# Design review: a minibinder for 6,7-dimethyl-8-ribityllumazine synthase

The target was 6,7-dimethyl-8-ribityllumazine synthase.

Target sequence: MSKAGAPTLSVDGTGLRVAVVAASRHTTVMDGLLDGARRALAEAHVEDVREVRVPGSFELPVAAARLAREGYDAVVALGVVIRGGTPHFDYVCQAATWGLTQASVETGVPVGFGVLTCDDEQQALDRAGLPGSAEDKGHEAATAAVATVLALR

Starting binder: QFDEYFDFFEFLYDQIRQSIPDEDKELLREAWDEFLDEVREKIKEKGKPLSFDDYASLFIIAMARFRARRR

All structures and binding effects here were predicted by computation, and experiments might show something different.

## 1. Leu12 to Ile, Arg65 to Gln

In binder helix 1, Leu12 rested against target Trp98, while Arg65 in helix 3 grazed target Leu152. Were the binder to take on both mutations, the predicted result would be a large loss of binding. The new residues kept those contacts, but binder Ile60, Met63 and Arg67 lost packing against target Leu100, Thr101 and Val105, suggesting that helix 3 had shifted.

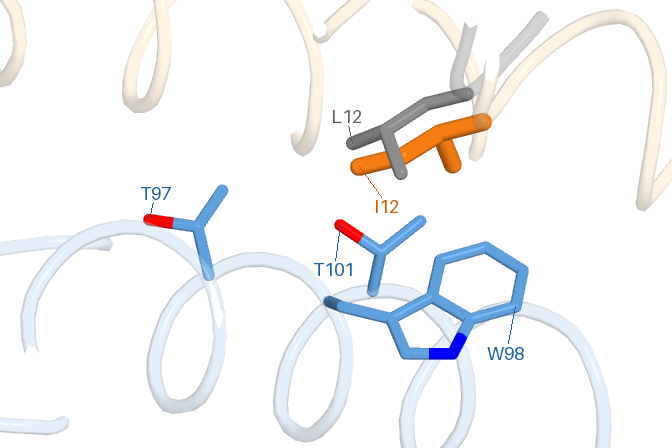
Leu12 to Ile near target Trp98, with the old side chain gray, the new one orange and target residues blue. The close-ups each come from a single predicted structure, whose polar contacts are dashed; the description keeps to bonds found in a majority of the models.

## 2. Ser57 to Trp, Ala68 to Met

Along binder helix 3, Ser57 met target Phe113 and Ala68 met target Leu152. With both replaced, the binder was predicted to fall far short of the working design. It could not be placed reliably, perhaps because the larger side chains lacked room.

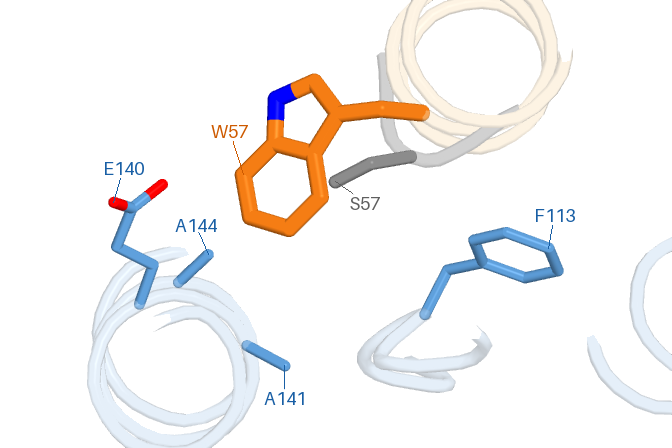
Ser57 to Trp, beside target Phe113 and Ala144.

## 3. Phe9 to Asp, Phe52 to Lys

Binder Phe9 touched target Thr97, and Phe52, early in helix 3, nestled among target Cys93, Gln94, Thr97 and Thr117. The prediction classed this variant as strongly affinity-reducing. No dependable complex emerged, plausibly because charged groups are costly to bury where aromatic rings had sat.

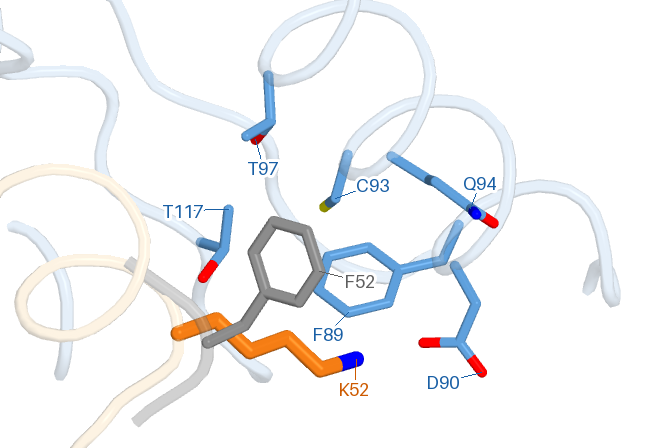
Phe52 to Lys, among target Cys93, Gln94, Thr97 and Thr117.

## 4. Ala64 to Asp, Arg67 to Lys

Binder Ala64 brushed target Ser104, Thr148 and Leu152, while Arg67 lay against target Val105 and Gly108, hydrogen-bonding to the Val105 backbone. Predicted affinity went sharply down. The binding mode was uncertain; aspartate may have been deprived of water, and lysine may have missed arginine's hydrogen bond.

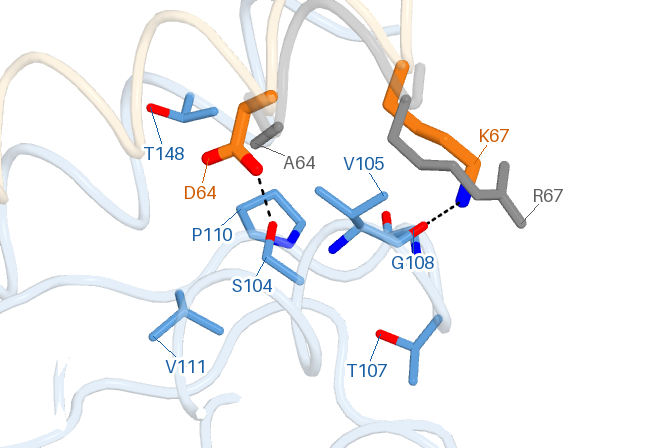
Ala64 to Asp and Arg67 to Lys, near target Ser104, Val105 and Gly108.

## 5. Phe59 to Ala, Ala64 to Asn

Midway along binder helix 3, Phe59 leaned on target Thr101, and Ala64 sat loosely by target Ser104. Adopting both mutations would be expected to weaken binding greatly. No reliable complex resulted, possibly owing to the missing ring or the added polarity at position 64.

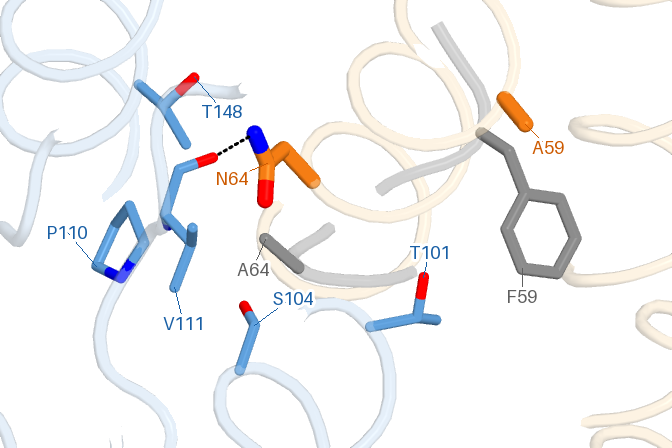
Phe59 to Ala and Ala64 to Asn, near target Thr101 and Ser104.

## 6. Ile16 to Leu, Lys46 to Arg

Binder Ile16 skimmed target Thr101 and Gln102, while Lys46 in helix 2 formed a salt bridge with target Glu135. With these mutations, the modelled binder underperformed the working design. Leu16 reached target Trp98, and Arg46 added a bridge to target Glu140 while staying near the target's like-charged Lys137. These apparent gains did not explain the decline.

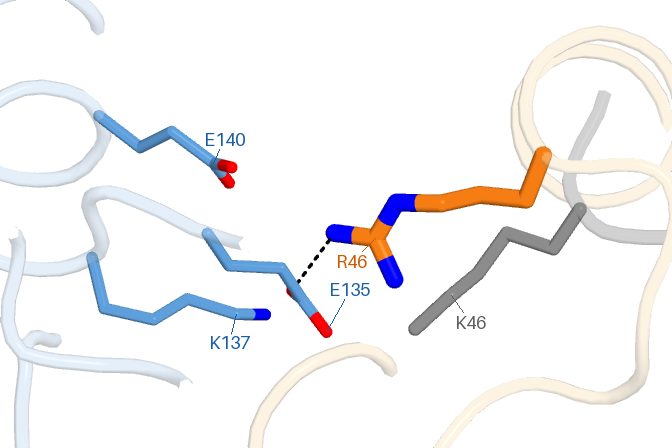
Lys46 to Arg, with target Glu135, Lys137 and Glu140.

## 7. Phe8 to Tyr, Gln15 to Arg

In binder helix 1, Phe8 contacted target Gln94 and Thr97, and Gln15 contacted target Trp98. The pair was computed to be affinity-reducing. Tyr8 added a hydrogen bond to the target's Gln94 backbone and binder Met63 reached target Val105, but Arg15 hardly engaged Trp98, which may have outweighed those gains.

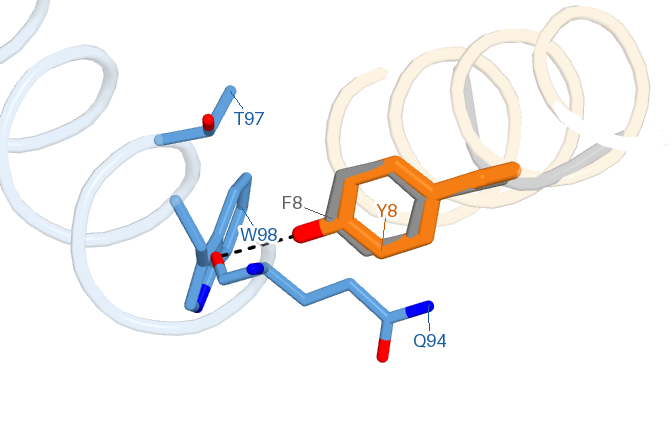
Phe8 to Tyr, beside target Gln94, Thr97 and Trp98.

## 8. Phe8 to Tyr, Phe66 to Gln

Binder Phe8 lay on target Gln94 and Thr97, whereas Phe66 had no lasting target contact. Modelled affinity dropped steeply. Tyr8 again bonded to Gln94 but left Thr97, and binder Met63 lost target Thr101. Gln66 stayed off the interface, so any effect it had was probably indirect.

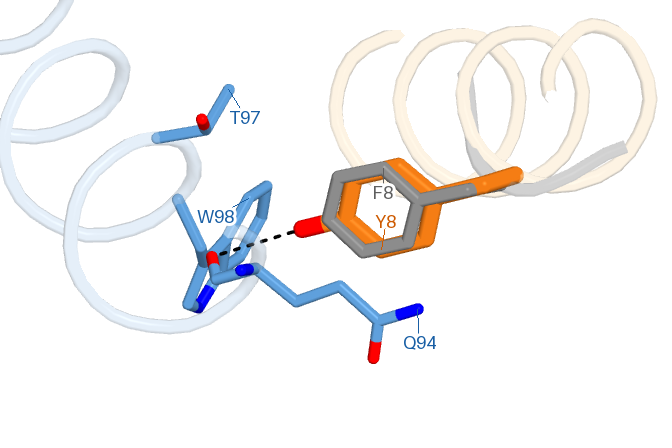
Phe8 to Tyr, with target Gln94 and Thr97.

## 9. Phe52 to Leu, Met63 to Pro

Binder Phe52 sat between target Cys93 and Thr117, and Met63 touched target Thr101. Were both replaced, the computed result would be much weaker binding. Placement was unreliable, perhaps because proline, lacking a backbone amide hydrogen, disrupted helix 3 while leucine filled less space.

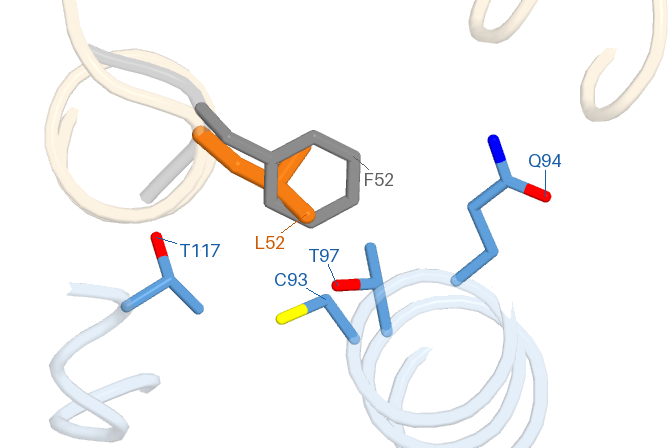
Phe52 to Leu, near target Cys93 and Thr117.

## 10. Asp53 to Leu, Phe59 to Gln

Binder Asp53 lay against target Phe113 and Leu116, hydrogen-bonded to target Thr117 and formed a salt bridge with target Arg127. Binder Phe59 covered target Thr101. With both mutated, predicted binding trailed the working design by far. No trustworthy complex emerged; leucine cannot reproduce aspartate's polar side-chain bonds, and glutamine probably replaced the ring poorly.

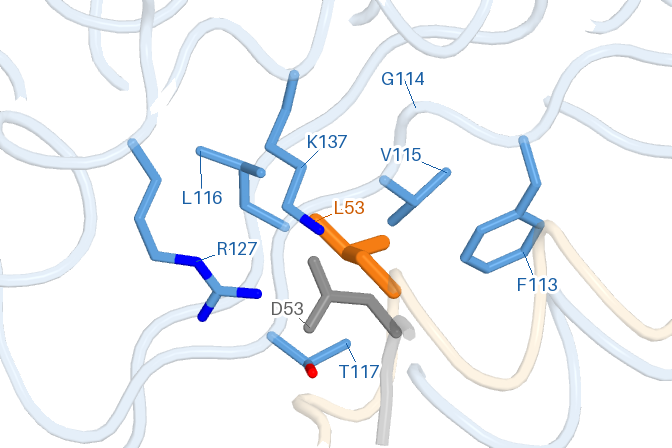
Asp53 to Leu, laid onto the earlier design's pose, near target Thr117 and Arg127.

## 11. Ala64 to Val, Phe66 to Ala

Binder Ala64 only just reached target Ser104, Thr148 and Leu152, and Phe66 lacked a steady target partner. The prediction classed the variant as affinity-enhancing, and it became the working design. Val64 fitted against target Ser104, Gly108 and Pro110, binder Ile60 also gained Ser104, and Ala66 stayed clear. Valine probably filled spare room, although neither mutation was tested alone.

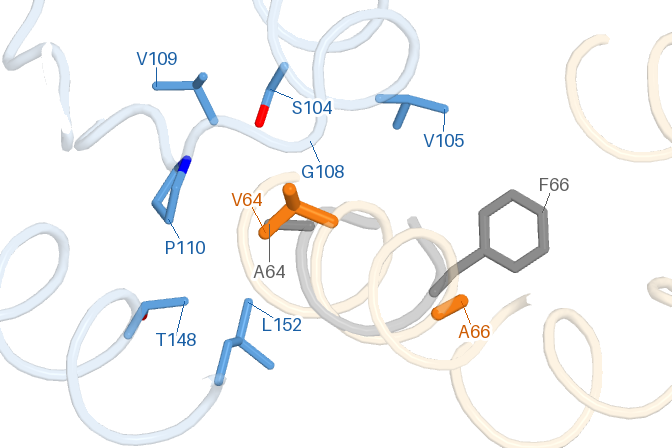
Ala64 to Val and Phe66 to Ala, with target Ser104, Gly108 and Pro110.

## 12. Phe52 to Tyr, Ala56 to Lys

Binder Phe52 adjoined target Cys93 and Thr117, and Ala56 pressed against target Phe113. Computed affinity fell heavily. The binder found no convincing position, suggesting that a long, charged lysine, an extra hydroxyl, or both crowded this patch.

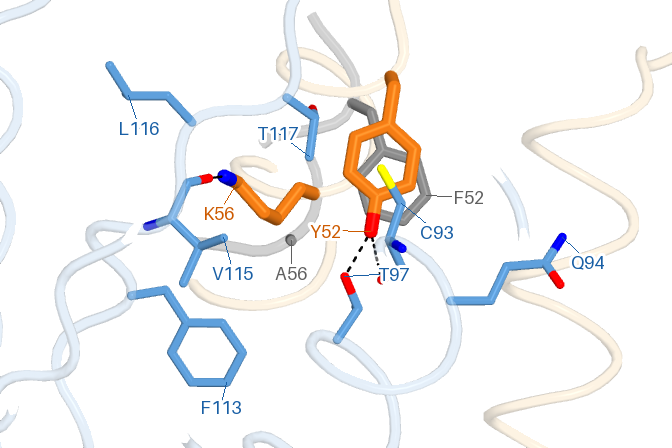
Phe52 to Tyr and Ala56 to Lys, near target Cys93, Phe113 and Thr117.

## 13. Ser51 to Met, Arg65 to Ile

Ser51, in the binder loop before helix 3, grazed target Arg127, and Arg65 now rested on target Leu152. Taking on both mutations was predicted to improve binding, and both were carried forward. Met51 lay along target Gln123 and Arg127, Ile65 met target Thr148 and Leu152, and binder Asp54 gained a salt bridge to Arg127. Added nonpolar packing at either site may have helped.

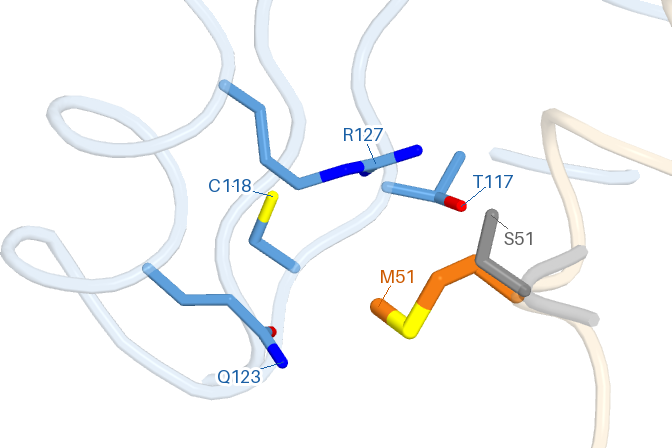
Ser51 to Met, beside target Gln123 and Arg127.

## 14. Lys48 to Arg, Ser57 to Ala

Binder loop residue Lys48 had no persistent target contact, while Ser57 touched target Phe113. With these mutations, predicted binding roughly matched the working design, which was retained. Arg48 formed a salt bridge with target Glu135 and binder Met51 reached target Cys118, but Ala57 eased away from Phe113. The effects may have cancelled.

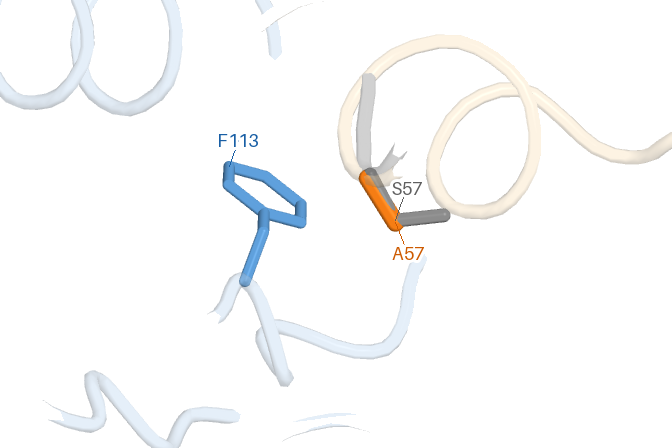
Ser57 to Ala, beside target Phe113.

## 15. Phe52 to Leu, Ala56 to Gly

Binder Phe52 contacted target Cys93, Gln94, Thr97 and Thr117, and Ala56 contacted target Phe113. This pair was predicted to be strongly affinity-reducing. Leu52 gained Phe113 and a backbone hydrogen bond to Thr117 but lost Gln94 and Thr97. Gly56 scarcely reached Phe113, and binder Asp53, Ser57 and Ile60 shed contacts, although Ile60 gained Phe113. The smaller residues probably loosened the fit, and glycine may have destabilized the helix.

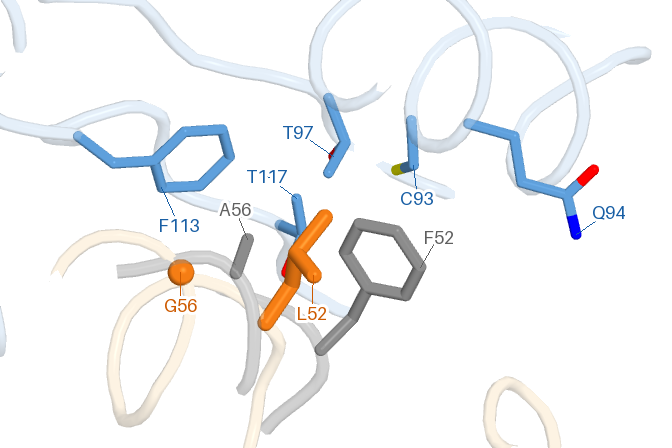
Phe52 to Leu and Ala56 to Gly, near target Thr97, Phe113 and Thr117.

## 16. Phe52 to Tyr, Ile65 to Pro

Binder Phe52 rested by target Cys93, Gln94 and Thr97, while Ile65 spanned target Thr148 and Leu152. Expected affinity went far down. Tyr52 hydrogen-bonded to Thr97 and the Cys93 backbone but gave up packing against Gln94 and Thr97. Pro65 kept only Leu152, and binder Phe9 and Ile60 lost contacts. Proline probably distorted helix 3, leaving tyrosine's share unclear.

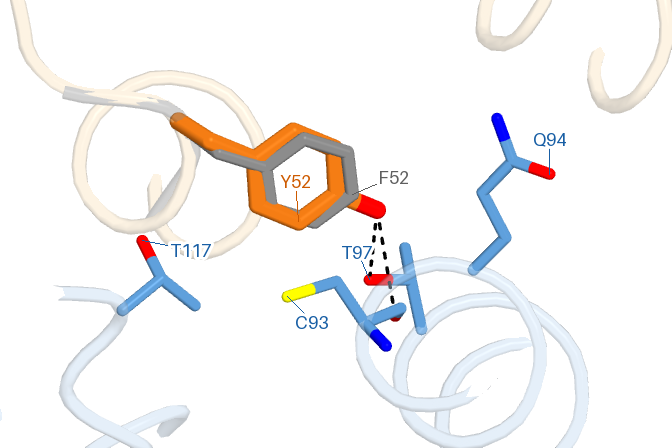
Phe52 to Tyr, among target Cys93, Gln94 and Thr97.

## The resulting design and the target's preferences

The best design carried Ser51 to Met, Ala64 to Val, Arg65 to Ile and Phe66 to Ala. It was predicted to bind far better than the start, through a confidently modelled interface.

Final binder: QFDEYFDFFEFLYDQIRQSIPDEDKELLREAWDEFLDEVREKIKEKGKPLMFDDYASLFIIAMVIARARRR

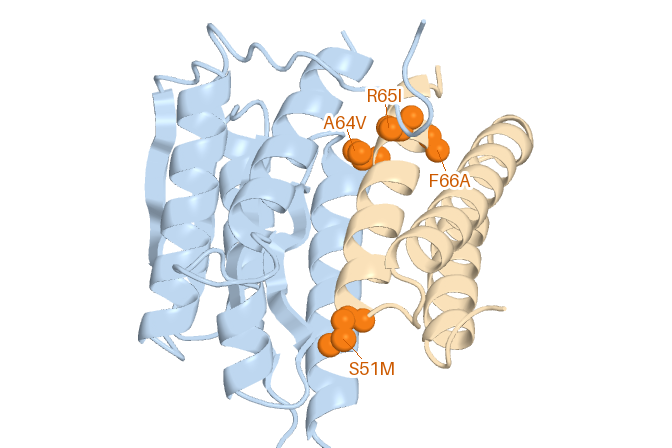
The final complex, with the target pale blue, the binder pale orange and mutated side chains as orange spheres.

The predictions favored a largely nonpolar face on an unbroken binder helix 3. Phe52 sat by target Cys93 and Thr97, Asp53 bonded to target Thr117 and Arg127, and small residues at 56 and 57 accommodated target Phe113. Binder Phe59, Ile60 and Met63 surrounded target Thr101, and Arg67 held the backbone of target Val105. From helix 1, Phe8, Phe9 and Leu12 covered the target's Gln94 to Trp98 stretch.

Predicted gains came with hydrophobic residues where contact had initially been light: binder Met51 by target Gln123, Val64 by target Pro110, and Ile65 by target Thr148. The predictions disfavored variants that replaced Phe52 or Asp53, enlarged 56 or 57, made 64 polar, or put proline or glycine into helix 3, and extra hydrogen bonds or salt bridges did not ensure improvement. Because mutations always came in pairs, each single-position preference remained an inference.